Mutation by mutation: a minibinder against an alphaproteobacterial VOC family protein

The target is a VOC family protein from Alphaproteobacteria, and the binder is a 66-residue minibinder.

Target sequence: MPRTAYRLPLSLAGIAFAFAAPLAAQDASATEQEAETLALNHIGLAVSDLDASASFFIDTLGWKPAGGDPSYPAKFVTNGEMFVTLWRVTDPASAVPFDRKTNVGLHHMAITVRDLATLDALYQRFQEHPRVEIEFGPEFLGNGPTTHMMIREPSGIRLEFIVPRGRMSEEERARPNPRTRD
Starting binder sequence: MKIKFSELESYIIKMAVEIPSGPINENGKRLMSVLVSAVMKDGSKRIFTAEMFADSDEMEAEDITN

Predicted starting complex, target first:
């Protein structure tokens, strides 16, 4: 049941829009440029190892627990901006593995990283993590300077970590591709 | 901790997900996990994770502000 993050239940009178809000408040034909669909509200991931996947987000990425459903089971996690719900598959021992090339579904999920220093710190942390598989370490996306890496989290889901050029200094943007030295 | 929404200067429930096995209250609302962005009466900005029913005036919350 997805809902927009900023919509309140009808019982919360403090949000003055009991859906009888003044019609004059808005030109509903949207002469503004705001799209009818907005940001990704959250993403649900089916995982084979719920505790390890939740621990990756919480203990390795520094996210916070955000509830769950012990009976499903499910664990929810957030960094205050993203909300990810993790749902264990029915039978982990017979689960179909994540495979972007044969399974219709998620190809990868990309998460913005604050800066290059943080990307490098995450990379070092991933190298020591027994349940993380690094597909490739920090390198330019295309001709750069946007820099990214790709890993598989403990259930095998592909996660990209990416620092866009807007989060770099001029000196950082001018650096050579970190991967070009074999 | 319990937070009444009336104790906040303003707030936005950014995300809400019903807990499928969660309890259902007297009005047929299922318990939700929520992410709340709030402005406190003193002007400070906080982010909470919480559980609540859609028709509740309060939430069972944890402050996760960095």

Every structure and every binding effect described here is computed by a model; none of it has been measured at the bench.

The first variant carries S21→H + A54→V, and the modelled interface deteriorates badly, so the starting design stays the best design so far. Binder S21 sits in a loop and holds target D69 twice, through its backbone and through its side chain. A54, in another loop, has no steady contact with the target. With both mutations in place the model no longer finds a placement it trusts, so there are no new contacts to read. Histidine is much bulkier than serine, which may be too much for this spot.

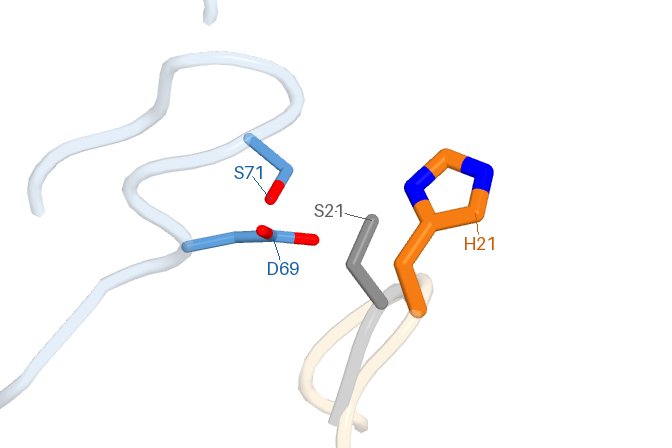
Close-up of S21→H near target residues D69 and S71, laid onto the earlier design's pose, with the old side chain in gray, the new one in orange and the target's residues in blue. Dashes in these pictures mark polar contacts in a single prediction; some don't hold up in repeat predictions, and the text doesn't count them.

Next comes I13→L + S21→N, and this too is expected to hurt a great deal; neither mutation is kept. I13, on the binder's second strand, has no steady target contact to lose, while S21 again has its two hydrogen bonds to D69 at stake. Asparagine is polar like serine, but larger. Since histidine and asparagine both appear in failing variants, size is a plausible common problem, though each arrived with a partner mutation.

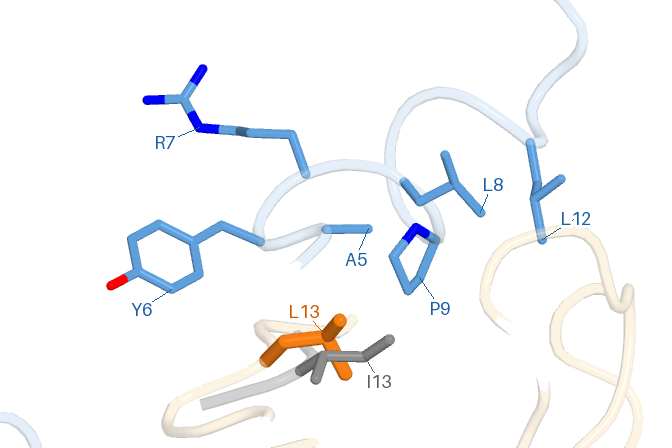
Close-up of I13→L, with target residues A5, Y6, R7, L8, P9 and L12 drawn.

K14→R + E18→R + I64→F makes the modelled interface worse, and the best design so far is unchanged. K14 is a busy strand residue: its backbone hydrogen-bonds to target N41, and its side chain reaches the backbone of G80 and forms a salt bridge with E81. I64, in a loop near the binder's end, packs against target K64, and E18 has no steady contact. Arginine keeps the positive charge at 14, so lost charge there can't be the explanation. The binding pose becomes unreliable, and the contacts don't show which mutation is to blame.

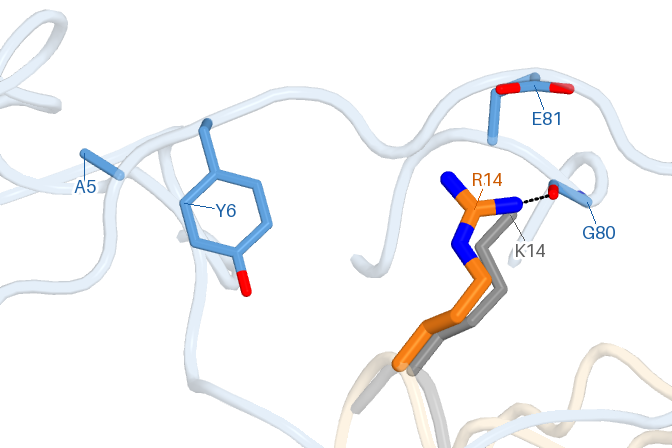
Close-up of K14→R, with target residues A5, Y6, G80 and E81 drawn.

With Y11→V + M15→F + S56→M, the prediction drops sharply, and all three mutations are discarded. On the second strand, Y11 leans on target I15, and M15 covers N41, M82 and F83. S56 is a loop residue without a steady partner. The model can't place this variant dependably. Valine is smaller than tyrosine and may cover I15 less well, but nothing here separates that from the other two changes.

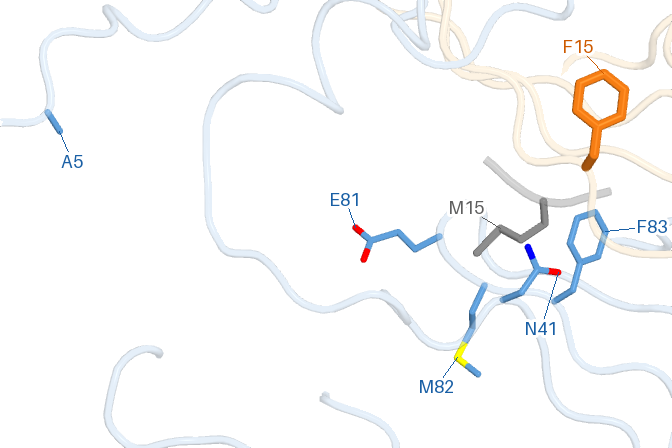
Close-up of M15→F, with target residues A5, N41, E81, M82 and F83 drawn.

V17→Q + S33→D improves the modelled interface, and both mutations carry forward. V17, on the second strand, packed on target H42, F76, F83 and T85; Q17 keeps the last three and trades H42 for W87. On the third strand, S33 touched only F76, whereas D33 packs on A66, G67 and F76, and its side chain hydrogen-bonds to the backbone of G68. The pose shifts, and I47 loses its packing on G80. Aspartate is larger than serine and still polar, which probably suits a site offering both surface and exposed backbone.

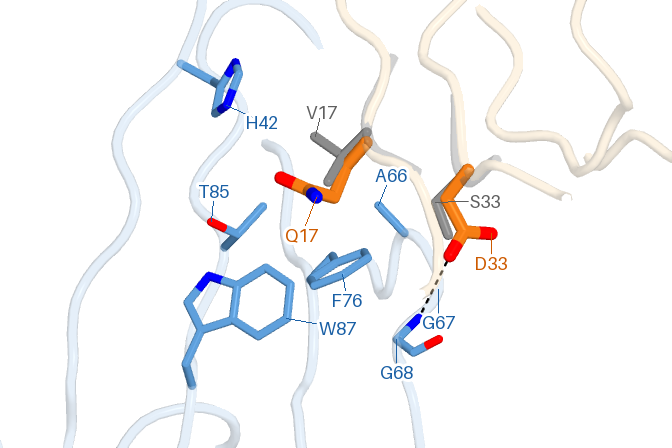
Close-up of V17→Q and S33→D, with target residues H42, A66, G67, G68, F76, T85 and W87 drawn.

D33→N + I64→V leaves the prediction about level, so the best design so far stands. N33 keeps the hydrogen bond to G68's backbone and the packing on G67 and F76, but lets go of A66. V64 still rests on target K64. The pose moves again, I47 regains G80, and binder N66 gains a hydrogen bond to the backbone of N79. Asparagine and aspartate are close in size and both polar, so the negative charge may matter little here.

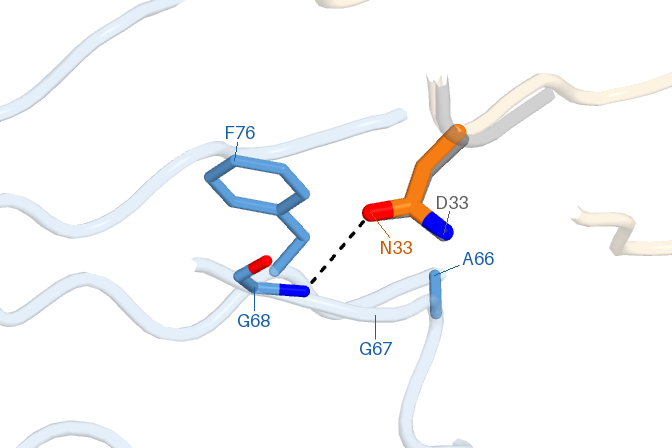
Close-up of D33→N, with target residues A66, G67, G68 and F76 drawn.

P20→D + D33→N is expected to hurt badly, and it is dropped. P20 is a loop residue packed against target D69 and W87. The same D33→N was roughly neutral alongside I64→V, so suspicion falls on P20→D, without proof. Aspartate would put a negative charge beside D69, which is also negative, and repulsion is a reasonable guess. No trustworthy pose comes out to confirm it.

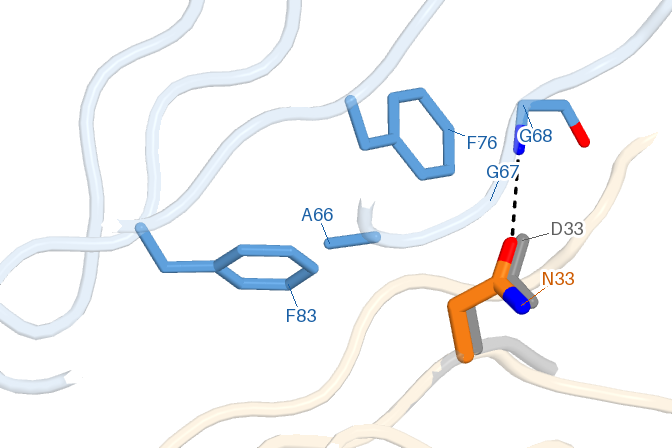
Close-up of D33→N, with target residues A66, G67, G68, F76 and F83 drawn.

The variant I47→F + I64→R also deteriorates heavily in the model, and neither mutation stays. I47, on the fourth strand, has only a light touch on target G80, while I64 packs on K64. Arginine at 64 would set one positive charge against another, a likely source of trouble. The larger phenylalanine at 47 can't be cleared, though, because the pose is lost with both present.

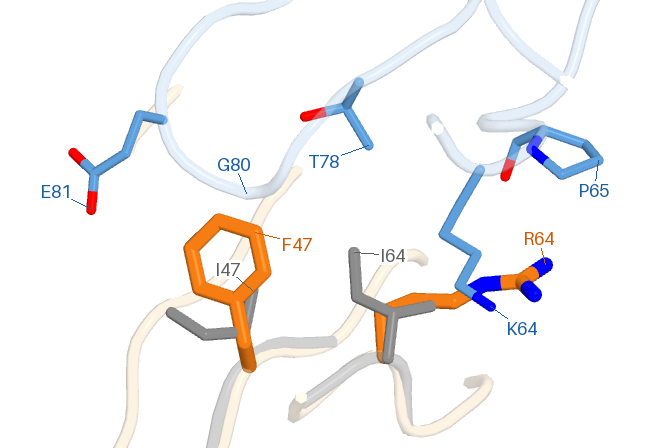
Close-up of I64→R and I47→F, laid onto the earlier design's pose, with target residues K64, P65, T78, G80 and E81 drawn.

I12→E + M15→G + N66→S brings a large predicted improvement, and all three mutations are carried forward. I12 and N66 have no steady target contact before or after. M15 packed on N41 and F83, and G15 only grazes them. In the shifted pose, the backbone of binder A16 hydrogen-bonds to N41 and H42, and Q17 gains a hydrogen bond to H42, while L35 loses F83. Trimming position 15 down to glycine may make room for this arrangement, but the variant doesn't isolate that effect.

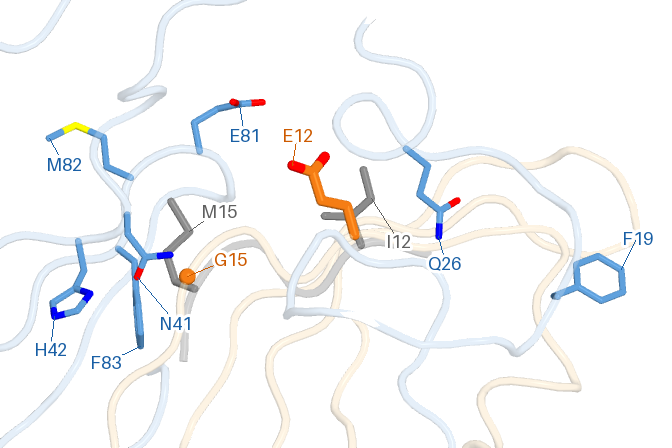
Close-up of M15→G and I12→E, with target residues F19, Q26, N41, H42, E81, M82 and F83 drawn.

D33→Y + I64→L makes the modelled interface worse, so D33 and I64 remain. Y33 packs on A66, G67 and F76, which is slightly more surface than D33 covers at this point, but the hydrogen bond to G68's backbone is gone. L64 still sits on K64. The likely reading is that tyrosine's added bulk doesn't make up for the lost polar link.

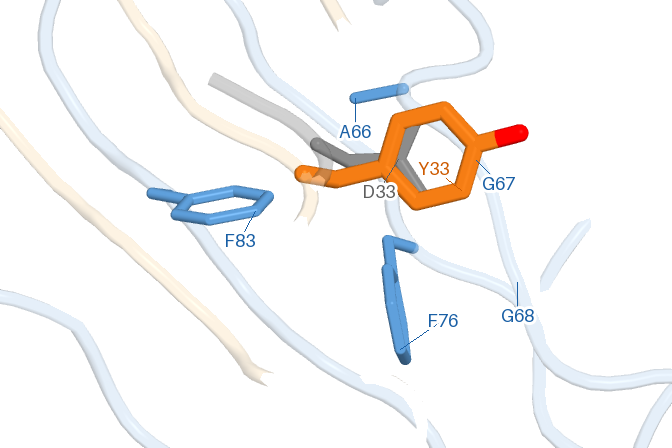
Close-up of D33→Y, with target residues A66, G67, G68, F76 and F83 drawn.

A16→Q + V34→A is predicted to help, and both mutations join the best design so far. The hydrogen bonds from position 16 to N41 and H42 come from the binder's backbone, and they survive unchanged with glutamine there. V34, on the third strand, had no steady contact; A34 just brushes F83. Those differences are too small to explain the gain.

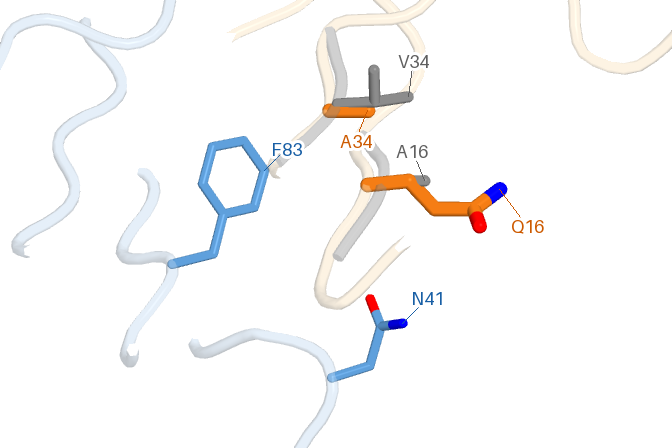
Close-up of A16→Q and V34→A, with target residues N41 and F83 drawn.

K14→Y + E18→T sends the prediction sharply down, and neither is kept. K14's side chain was bonded to the backbone of G80 and paired with the negative charge of E81; E18 made only faint contact with W87. Tyrosine has no positive charge to offer E81, which probably contributes. The model gives no reliable pose for this variant, so the details stay open.

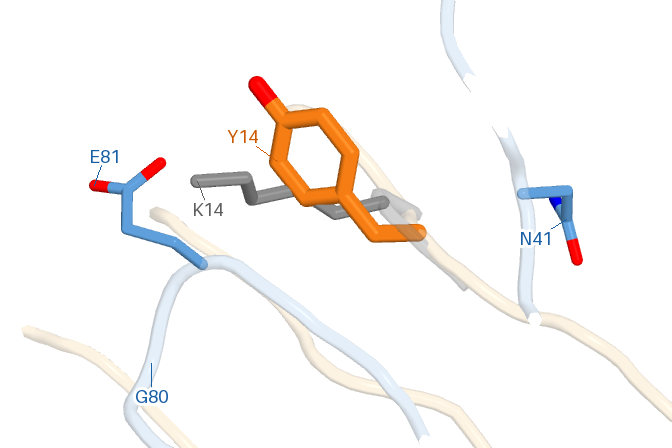
Close-up of K14→Y, laid onto the earlier design's pose, with target residues N41, G80 and E81 drawn.

D33→Q + A34→Q + I64→A is expected to be far worse, and the best design so far holds. Q33 packs on A66, F76 and F83, but loses G67 and the hydrogen bond to G68. Q34 no longer touches F83, and A64 still packs on K64. Nearby, K14 adds packing on E81 while L35 gives it up. Glutamine is polar like aspartate but longer, so polarity alone doesn't seem to be enough at 33.

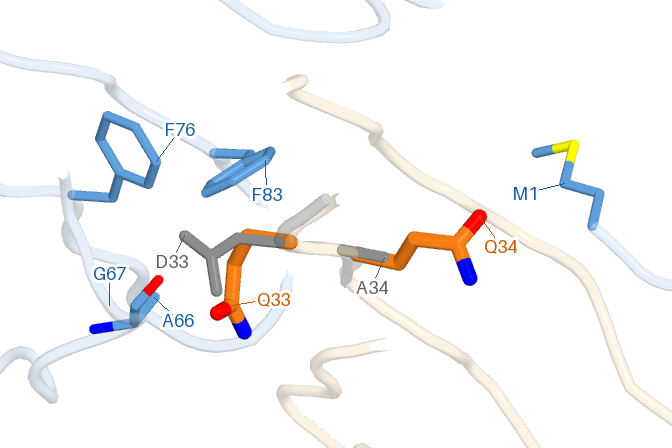
Close-up of D33→Q and A34→Q, with the old binder laid onto the new pose and target residues M1, A66, G67, F76 and F83 drawn.

G15→S + L35→I is a step down in the model, and both revert. On paper S15 looks attractive: its side chain hydrogen-bonds to the backbone of N41, it packs on N41 and F83, and K14 gains a backbone hydrogen bond to N41. Meanwhile I35 keeps T78 and picks up F83, but loses the G80 and E81 contacts that L35 made. That loss may outweigh the gains, though the contact list alone doesn't settle it.

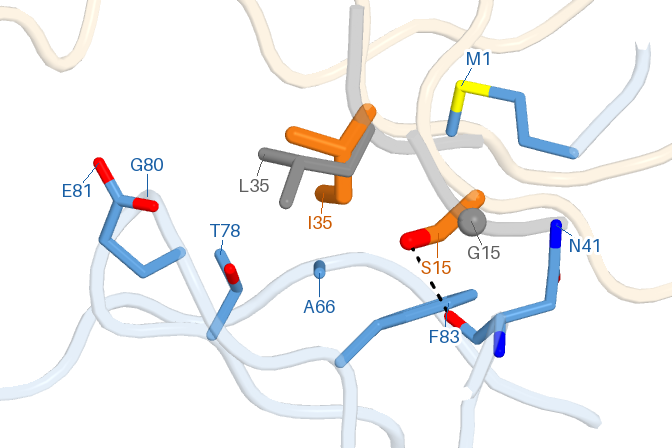
Close-up of L35→I and G15→S, with target residues M1, N41, A66, T78, G80, E81 and F83 drawn.

Q16→F + D33→E hurts the modelled interface severely, and it is rejected. F16 keeps the backbone hydrogen bonds to N41 and H42 and adds packing on N41. E33 packs on A66, G67 and F76, yet drops the hydrogen bond to G68's backbone. Glutamate has the same charge as aspartate but is longer, so length looks like the issue at 33, with F16 as a possible accomplice.

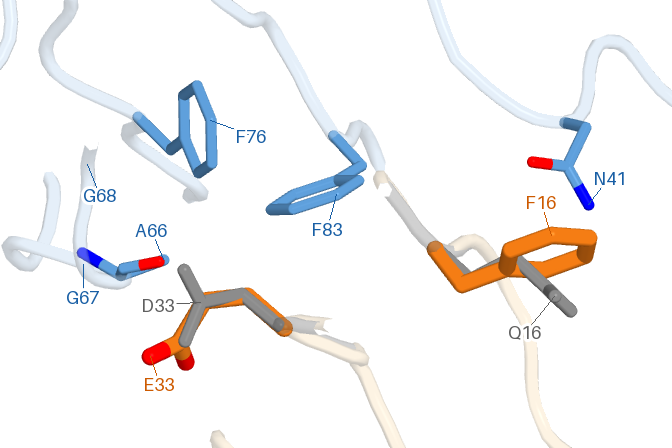
Close-up of D33→E and Q16→F, with the old binder laid onto the new pose and target residues N41, A66, G67, G68, F76 and F83 drawn.

The overall best is therefore the design carrying I12→E, M15→G, A16→Q, V17→Q, S33→D, V34→A and N66→S, which is predicted to bind far better than the start.

Final binder sequence: MKIKFSELESYEIKGQQEIPSGPINENGKRLMDALVSAVMKDGSKRIFTAEMFADSDEMEAEDITS

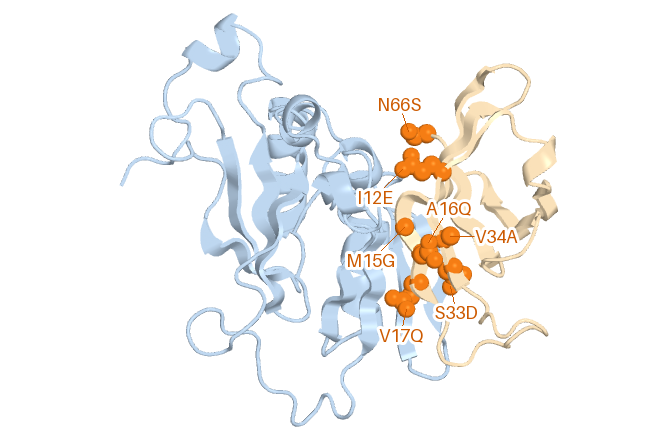
The whole final complex, with the target in pale blue, the binder in pale orange and the side chains that differ from the start as orange spheres.

So what do the predictions favor against this target? At 33, a short polar side chain that reaches the backbone of G68: aspartate, with asparagine about level in one pairing. Tyrosine, glutamine and glutamate all lose that bond, and all sit in worse variants. At 17, glutamine works, packing on F76, F83, T85 and W87 and bonding to H42. At 14, keep lysine for E81 and G80; even arginine appears in a losing variant. At 21, keep small serine on D69, and at 20, keep proline on D69 and W87 rather than adding a negative charge. At 35, leucine is the safer choice for T78, G80 and E81. At 15, glycine appears in the best design, while phenylalanine and serine appear in losing variants. At 64, a modest hydrophobic residue over K64 seems adequate, and a positive charge is best avoided. Most of these mutations were tested in company, so treat each as a lean, not a rule.